Interviewer: The target is TFB5, a subunit of the general transcription and DNA repair factor IIH, with this sequence: MVNVHKGVLVECDPAMKQFLLYLDETMALGKKFILKDLDDTHVFILVEVVQTLQERVGKLIDQNSFTITQK

The starting design is a 91-residue minibinder: MSKKKKKGGFYMIIRPPSEITEEELEHLADILKVASRYAKRFSSPEAIEIVEEIHEEARSYLSGAQGISEAFLKSLEEKLEEVKKIAEKKQ

Modelled complex:
Amino acid sequence: MVNVHKGVLVECDPAMKQFLLYLDETMALGKKFILKDLDDTHVFILVEVVQTLQERVGKLIDQNSFTITQK
Amino acid sequence: MSKKKKKGGFYMIIRPPSEITEEELEHLADILKVASRYAKRFSSPEAIEIVEEIHEEARSYLSGAQGISEAFLKSLEEKLEEVKKIAEKKQ
């Protein structure tokens, strides 16, 4: 009856944090996974979604060969 | 300007798993939020150092060290009070 959570601390830049919030809000990983929004660069998430999240983020990084445009 | 360059764009560091009660997590999150707010407002080197120390200790506990104790949370609250005092002097 004590609410004990098994989770992991995630440290990320603010842009990645917003992406994680988006994934949580839209249930893109199949469920809500953010246990606590700690600050702009930290969030505590469910341990069971870590692998899926790493795969999704890894795909995003590979697809986003970013270019800083000055036009 | 496009001088902001991040190391490969976004970053994400995942720490080892840990267990925490909802009550402990809420308490710690509140401490972190308040500490960050003061450090941002007053840009004091002393306050920033203490806030970084608070974050490092919290990260250590959340990364699968020992469970959070009342003494640990009290220690962080005392550091937070020190930050507030520094911020009040350096307005």

How does it sit on the target?

Designer: All the structures and binding effects here are computed, not measured, so they may be mistaken. The binder's first two strands and the loop between them pair backbone to backbone with the target, from Asp13 back to Asn3. Binder Met12 and Ile14 reach into a hydrophobic patch around target Val10, Val50 and Leu53. Binder Ile20, Leu25 and Leu62 gather on target Phe44, while binder Arg15 and Glu26 form salt bridges with target Glu11 and Lys36, respectively.

Interviewer: What does G9S do?

Designer: It ranks about level with the start, which remains the incumbent. This binder loop position only grazes target Asp13, whether it holds glycine or serine. Binder Tyr11 gains a backbone hydrogen bond with Asp13, while binder Met12 loses touch with target Gln54.

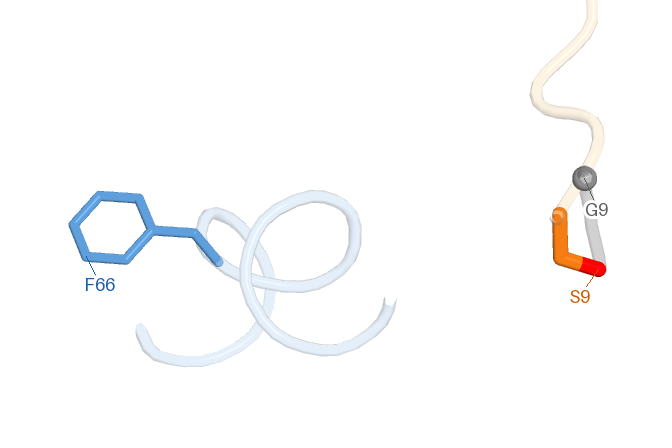
G9S and target Phe66, with the old side chain in gray, the new one in orange and target residues in blue. The close-ups each come from a single predicted structure, whose polar contacts are dashed; the discussion ignores those that don't recur across predictions.

Interviewer: What about G8E+K33R+H55W?

Designer: That variant is predicted to improve binding and becomes the incumbent. His55, on the binder's second helix, has no lasting contact with the target, whereas tryptophan there lies against target Leu38, Asp39 and His42. Binder Glu8 stays clear of the interface, and binder Arg33 puts a positive charge near target Lys36, which is also positive. The surface covered by the broad indole ring is the likeliest source of the gain, though the mutations arrive together.

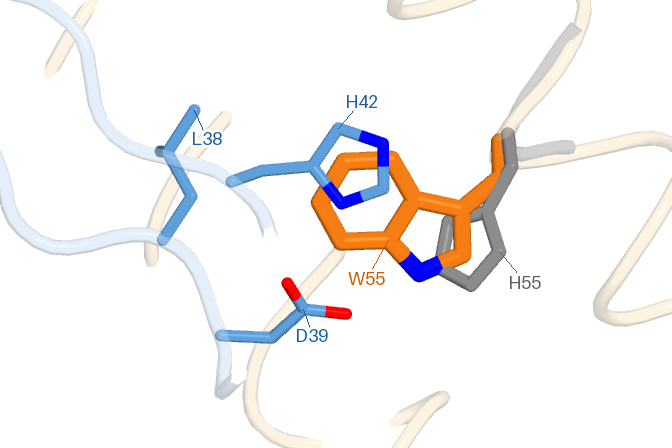
H55W with target Leu38, Asp39 and His42.

Interviewer: And G9S+F10N+S18R on top of that?

Designer: It ranks higher, so all three mutations carry forward. On the binder's second strand, Arg18 keeps serine's backbone hydrogen bond with target Gly7 and also reaches target Phe44, an aromatic surface that suits arginine's long chain and flat tip. On the first strand, Phe10 rests on target Ala15 and Met16, while its replacement, asparagine, only skims Asp13, Met16, Ile61 and Asn64. Ser9 still grazes target Asp13. G9S made little difference alone, which points toward the other mutations without separating them.

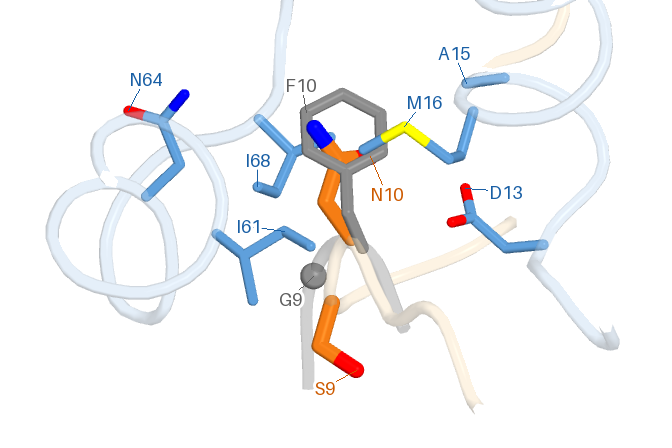
F10N and G9S with target Asp13, Ala15, Met16, Ile61, Asn64 and Ile68.

Interviewer: How does Y11G fare?

Designer: By the model, it is less likely to bind, and the incumbent stands. Binder Tyr11, in the first strand, lies along target Glu11, Cys12 and Asp13 and hydrogen-bonds to the backbone of Cys12. Glycine hardly reaches them, and binder Met12 trades target Cys12 for Met16. Both the missing ring and glycine's flexibility could loosen the strand pairing.

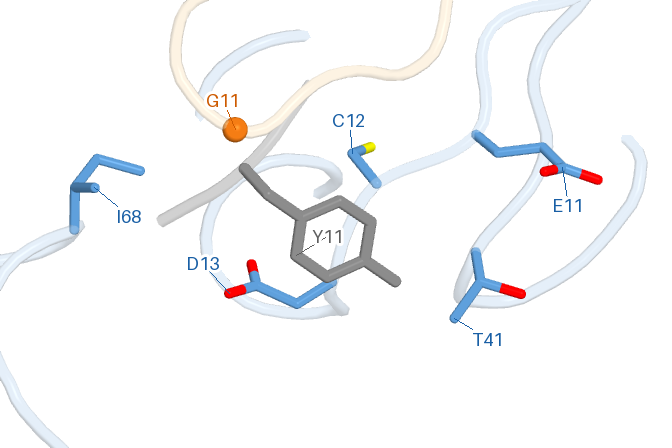
Y11G with target Glu11, Cys12, Asp13, Thr41 and Ile68.

Interviewer: Take I13R+R18A+K74R.

Designer: This ranks lower and is dropped. Binder Arg13 keeps isoleucine's backbone bond with target Glu11 and now leans on that residue, while binder Tyr11 loses Glu11 and Cys12 and shifts toward target Met16 and Ile61. Binder Ala18 holds the backbone bond with target Gly7 but is too short for Phe44. Position 74, on the binder's third helix, stays off the interface. Either the displaced tyrosine or the lost Phe44 contact could be responsible.

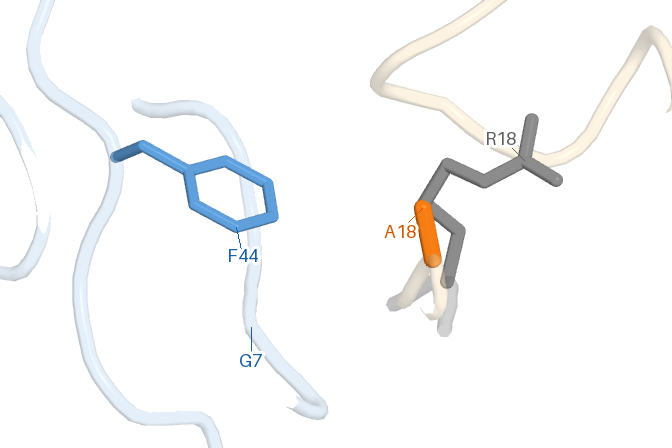
R18A with target Gly7 and Phe44.

Interviewer: What happens with R15Y?

Designer: Predicted binding is essentially unchanged, so arginine stays. In the loop between the binder's strands, tyrosine retains the backbone bond and side-chain contact with target Leu9. It replaces the salt bridge to target Glu11 with a hydrogen bond and also touches target Lys71. The positive charge seems dispensable when another large, polar-tipped side chain stands in.

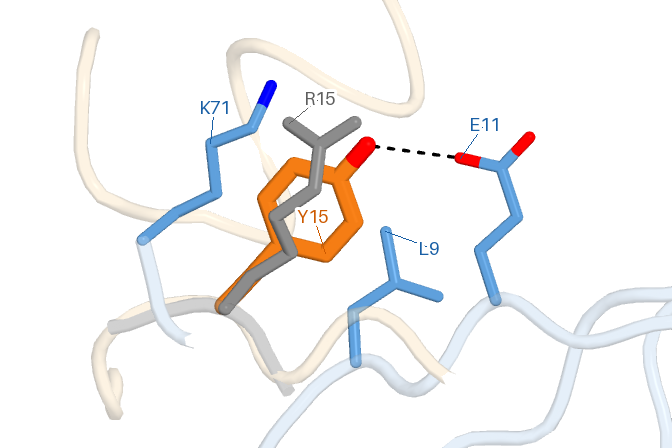
R15Y with target Leu9, Glu11 and Lys71.

Interviewer: And I13R+I20V+E26D?

Designer: Together they are predicted to impair binding, and none is kept. Each position holds its main contacts: binder Arg13 pairs with target Glu11, binder Val20 pairs with target His5 and touches Phe44, and binder Asp26 still forms the salt bridge with target Lys36. However, binder Tyr11 again loses target Glu11 and Cys12. Positions 11 and 13 share a face of the strand, so arginine may be disturbing the tyrosine.

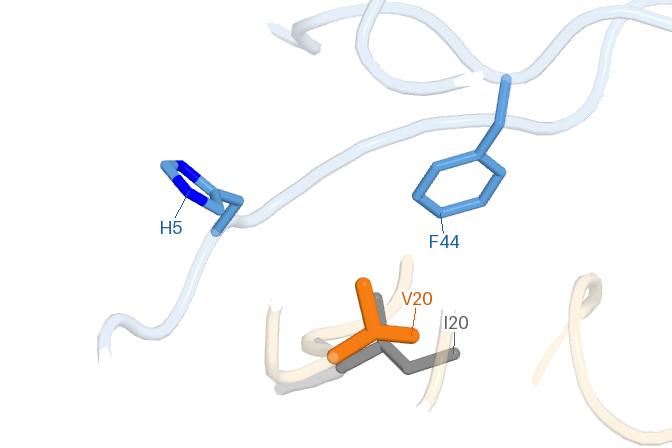
I20V with target His5 and Phe44.

Interviewer: Where does E22D+L32M+L62I land?

Designer: It ranks lower than the incumbent, which stays. On the binder's first helix, Asp22 adds hydrogen bonds to target Asn3 and His5, and methionine at 32 reaches target Leu38, Asp39 and His42, where leucine only brushes Leu38. On the second helix, Ile62 keeps leucine's contacts with target Leu9 and Phe44 and adds Leu38. Meanwhile binder Trp55 loses Leu38 and Asp39. I infer that the new side chains compete for surface the tryptophan already covers well.

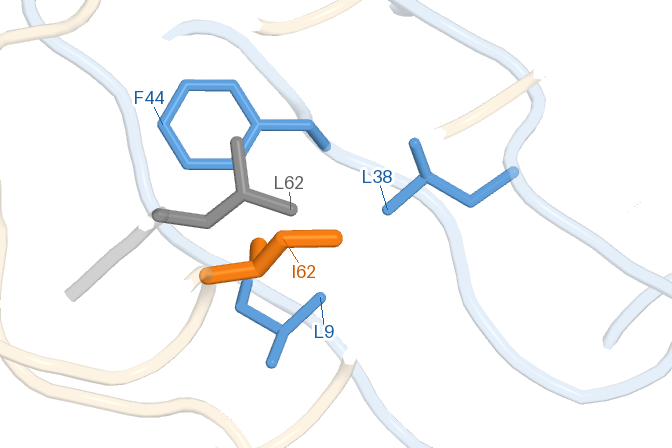
L62I with target Leu9, Leu38 and Phe44.

Interviewer: What does A47I do?

Designer: The model makes it more likely to bind, and it becomes the incumbent. Neither alanine nor isoleucine at this position in the binder's second helix has a stable contact with the target. Binder Met12 picks up target Met16, but the contacts don't really explain the gain. The larger hydrophobic side chain might steady the binder's own fold.

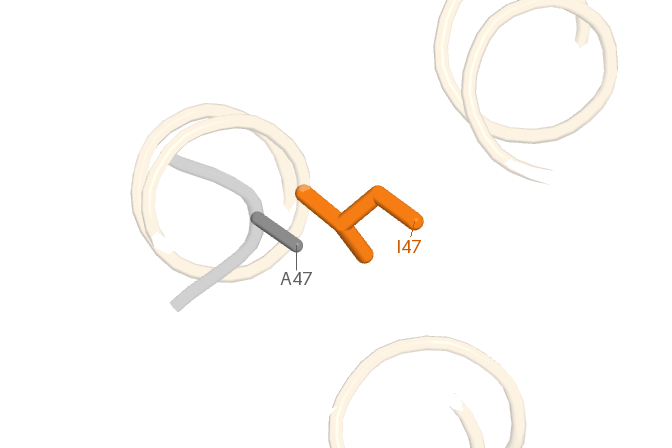
A47I, with no target residue near enough to draw.

Interviewer: How about I13R+R18A+I20V?

Designer: It ranks lower, leaving the incumbent in place. The backbone bonds survive, but binder position 18 gives up target Phe44, which binder Val20 still touches. Binder Arg13 leans on target Glu11, and binder Tyr11 comes away from Glu11 and Cys12. That loss recurs in every variant with I13R, making arginine a suspect, although it never appears alone.

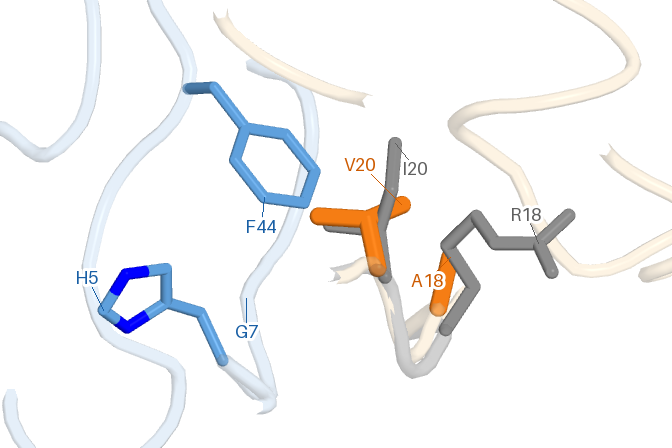
I20V and R18A with target His5, Gly7 and Phe44.

Interviewer: And K5Q+I14M+R59Y?

Designer: The prediction is impaired binding, so it is set aside. Binder position 5 stays away from the target. In the first strand, binder Met14 keeps isoleucine's contacts with target Val50 and Gln54 and spreads onto Val8, Val10 and Leu53. On the second helix, binder Tyr59 keeps arginine's contacts with target Leu9 and His42, adds Leu38 and hydrogen-bonds to Asp39. Binder Trp55, one helical turn away, loses Asp39 and His42. Crowding of the tryptophan may outweigh the new contacts.

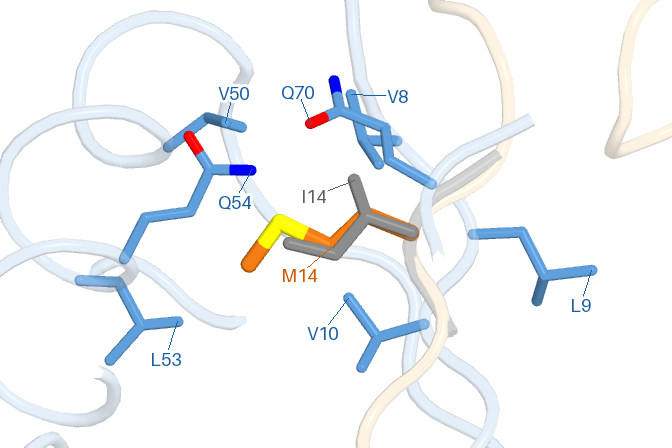
I14M with target Val8, Leu9, Val10, Val50, Leu53, Gln54 and Gln70.

Interviewer: What of K5E+Y11G+I20V?

Designer: This one is less likely to bind, by the model, and is not kept. Binder Glu5 makes no lasting contact, and binder Val20 preserves isoleucine's contacts with target His5 and Phe44. Binder Gly11 gives up tyrosine's hold on target Glu11, Cys12 and Asp13. Y11G ranked lower by itself, so it may be enough to explain this result.

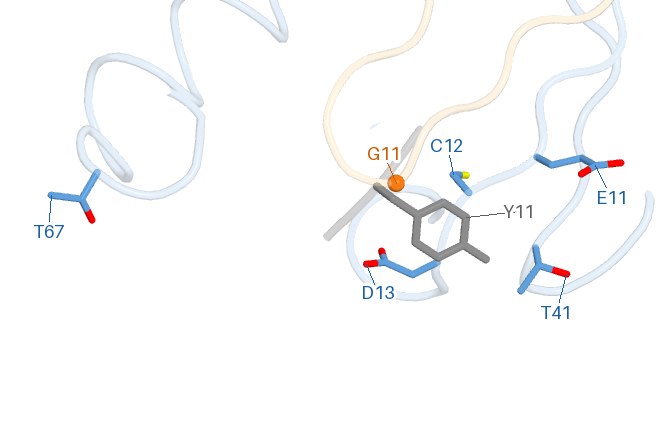
Y11G with target Glu11, Cys12, Asp13, Thr41 and Thr67.

Interviewer: What comes of I20M+L25R+E26A?

Designer: It ranks far lower and is discarded. The model cannot place it on the target with any confidence, so I can reason only from the incumbent. There, binder Ile20 and Leu25 both rest on target Phe44, Leu25 also touches target Leu35 and Lys36, and binder Glu26 pairs with Lys36. Arginine at 25 would push a positive charge into a largely hydrophobic patch beside that lysine, just as alanine removes the balancing negative charge. Methionine may also fit differently at 20, and the blame can't be apportioned.

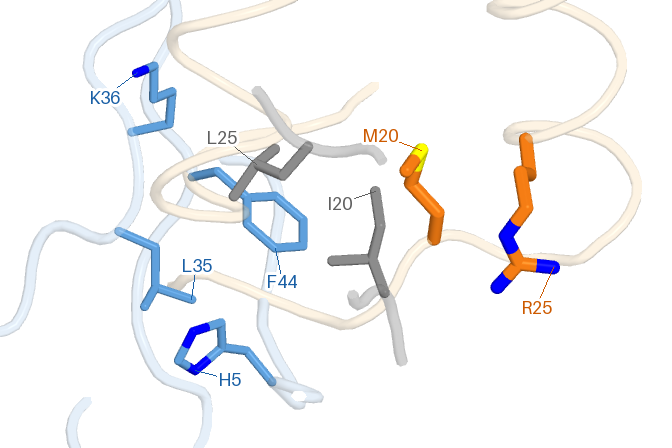
I20M and L25R, laid onto the earlier design's pose, with target His5, Leu35, Lys36 and Phe44.

Interviewer: And W55F?

Designer: It is predicted to impair binding severely, so tryptophan stays. Binder Trp55 spans target Leu38, Asp39 and His42, while phenylalanine touches only Asp39. Binder Met12 also loses target Met16. This single mutation shows how much position 55 matters to the prediction. Since the original histidine also fell short of this patch, the reach of the double ring seems to count for more than aromatic character alone.

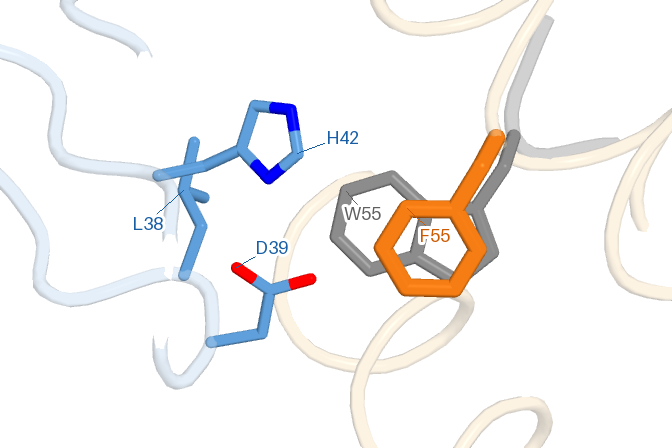
W55F with target Leu38, Asp39 and His42.

Interviewer: What does Y11G do by itself, now that the binder carries Ile47?

Designer: It ranks lower here too, and tyrosine is retained. Binder Gly11 makes only glancing contact with target Glu11, Cys12, Asp13 and Met16, and binder Met12 slips off Cys12. Binder Asn10 finds target Gln54 and Val57, which apparently does not compensate.

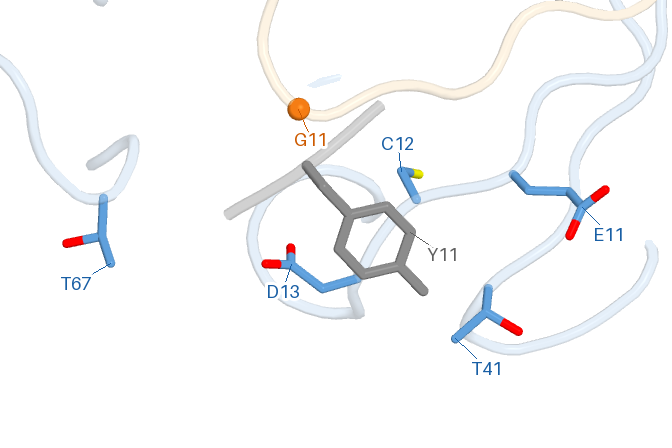
Y11G with target Glu11, Cys12, Asp13, Thr41 and Thr67.

Interviewer: How does I14L+T21Q+R59N compare?

Designer: The model finds it less likely to bind, so the incumbent holds. Binder Leu14 gains target Val8 and Val10 but loses isoleucine's contact with Val50. In the second strand, binder Gln21 gives up threonine's contact with target Val2 and merely brushes Asn3 and Val4. Binder Asn59 is too short to lie along target Leu9 and His42 as arginine does. Any of these losses could contribute.

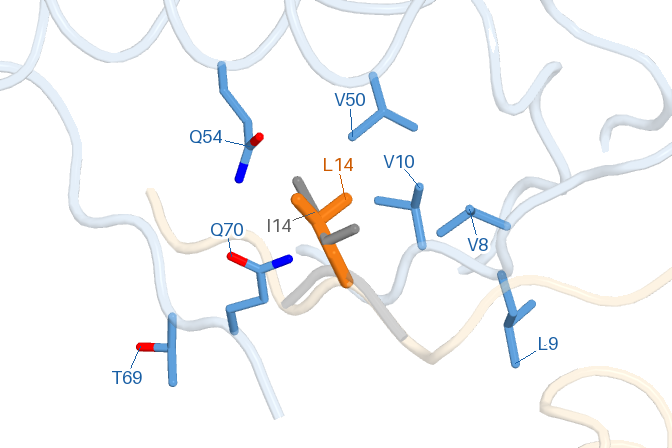
I14L with target Val8, Leu9, Val10, Val50, Gln54, Thr69 and Gln70.

Interviewer: Which design comes out best overall?

Designer: The one carrying G8E+G9S+F10N+S18R+K33R+A47I+H55W. It ranks far higher than the start, and its interface is predicted with confidence. Its sequence is: MSKKKKKESNYMIIRPPREITEEELEHLADILRVASRYAKRFSSPEIIEIVEEIWEEARSYLSGAQGISEAFLKSLEEKLEEVKKIAEKKQ

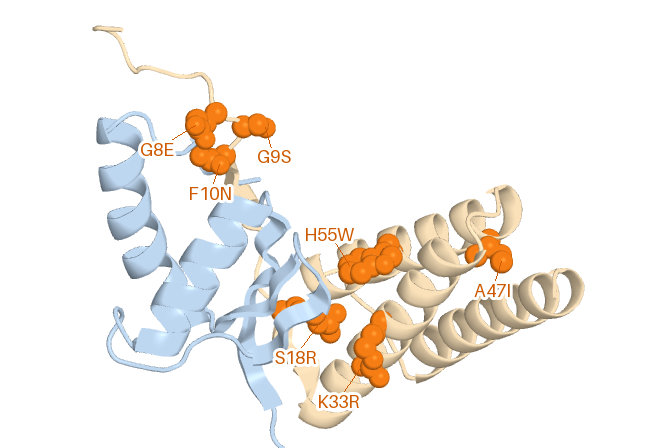
The final complex, with the target in pale blue, the binder in pale orange and the side chains that differ from the start as orange spheres.

Interviewer: So what does this target want from a binder?

Designer: The predictions favor backbone pairing along the target from Asn3 to Asp13 and with Thr69, supported by well-fitted side chains. The clearest preferences are tryptophan at binder position 55, covering target Leu38, Asp39 and His42, and tyrosine at 11, along target Glu11 to Asp13. Isoleucine at 47 also helps, apparently indirectly, and position 15 accepts arginine or tyrosine.

Other positions lack an isolated test. The best design places hydrophobic Met12 and Ile14 against the target's Val50 to Val57 stretch, and Ile20, Leu25 and Leu62 around target Phe44. Its long Arg18 and Arg59 reach target Phe44 and Leu9, respectively, and its acidic Glu26 meets target Lys36.

The predictions argue against glycine at binder position 11 and a smaller ring at 55. More tentatively, they disfavor arginine at 13, a positive charge at 25 combined with loss of the acid at 26, and added contacts that come at the expense of binder Tyr11 or Trp55.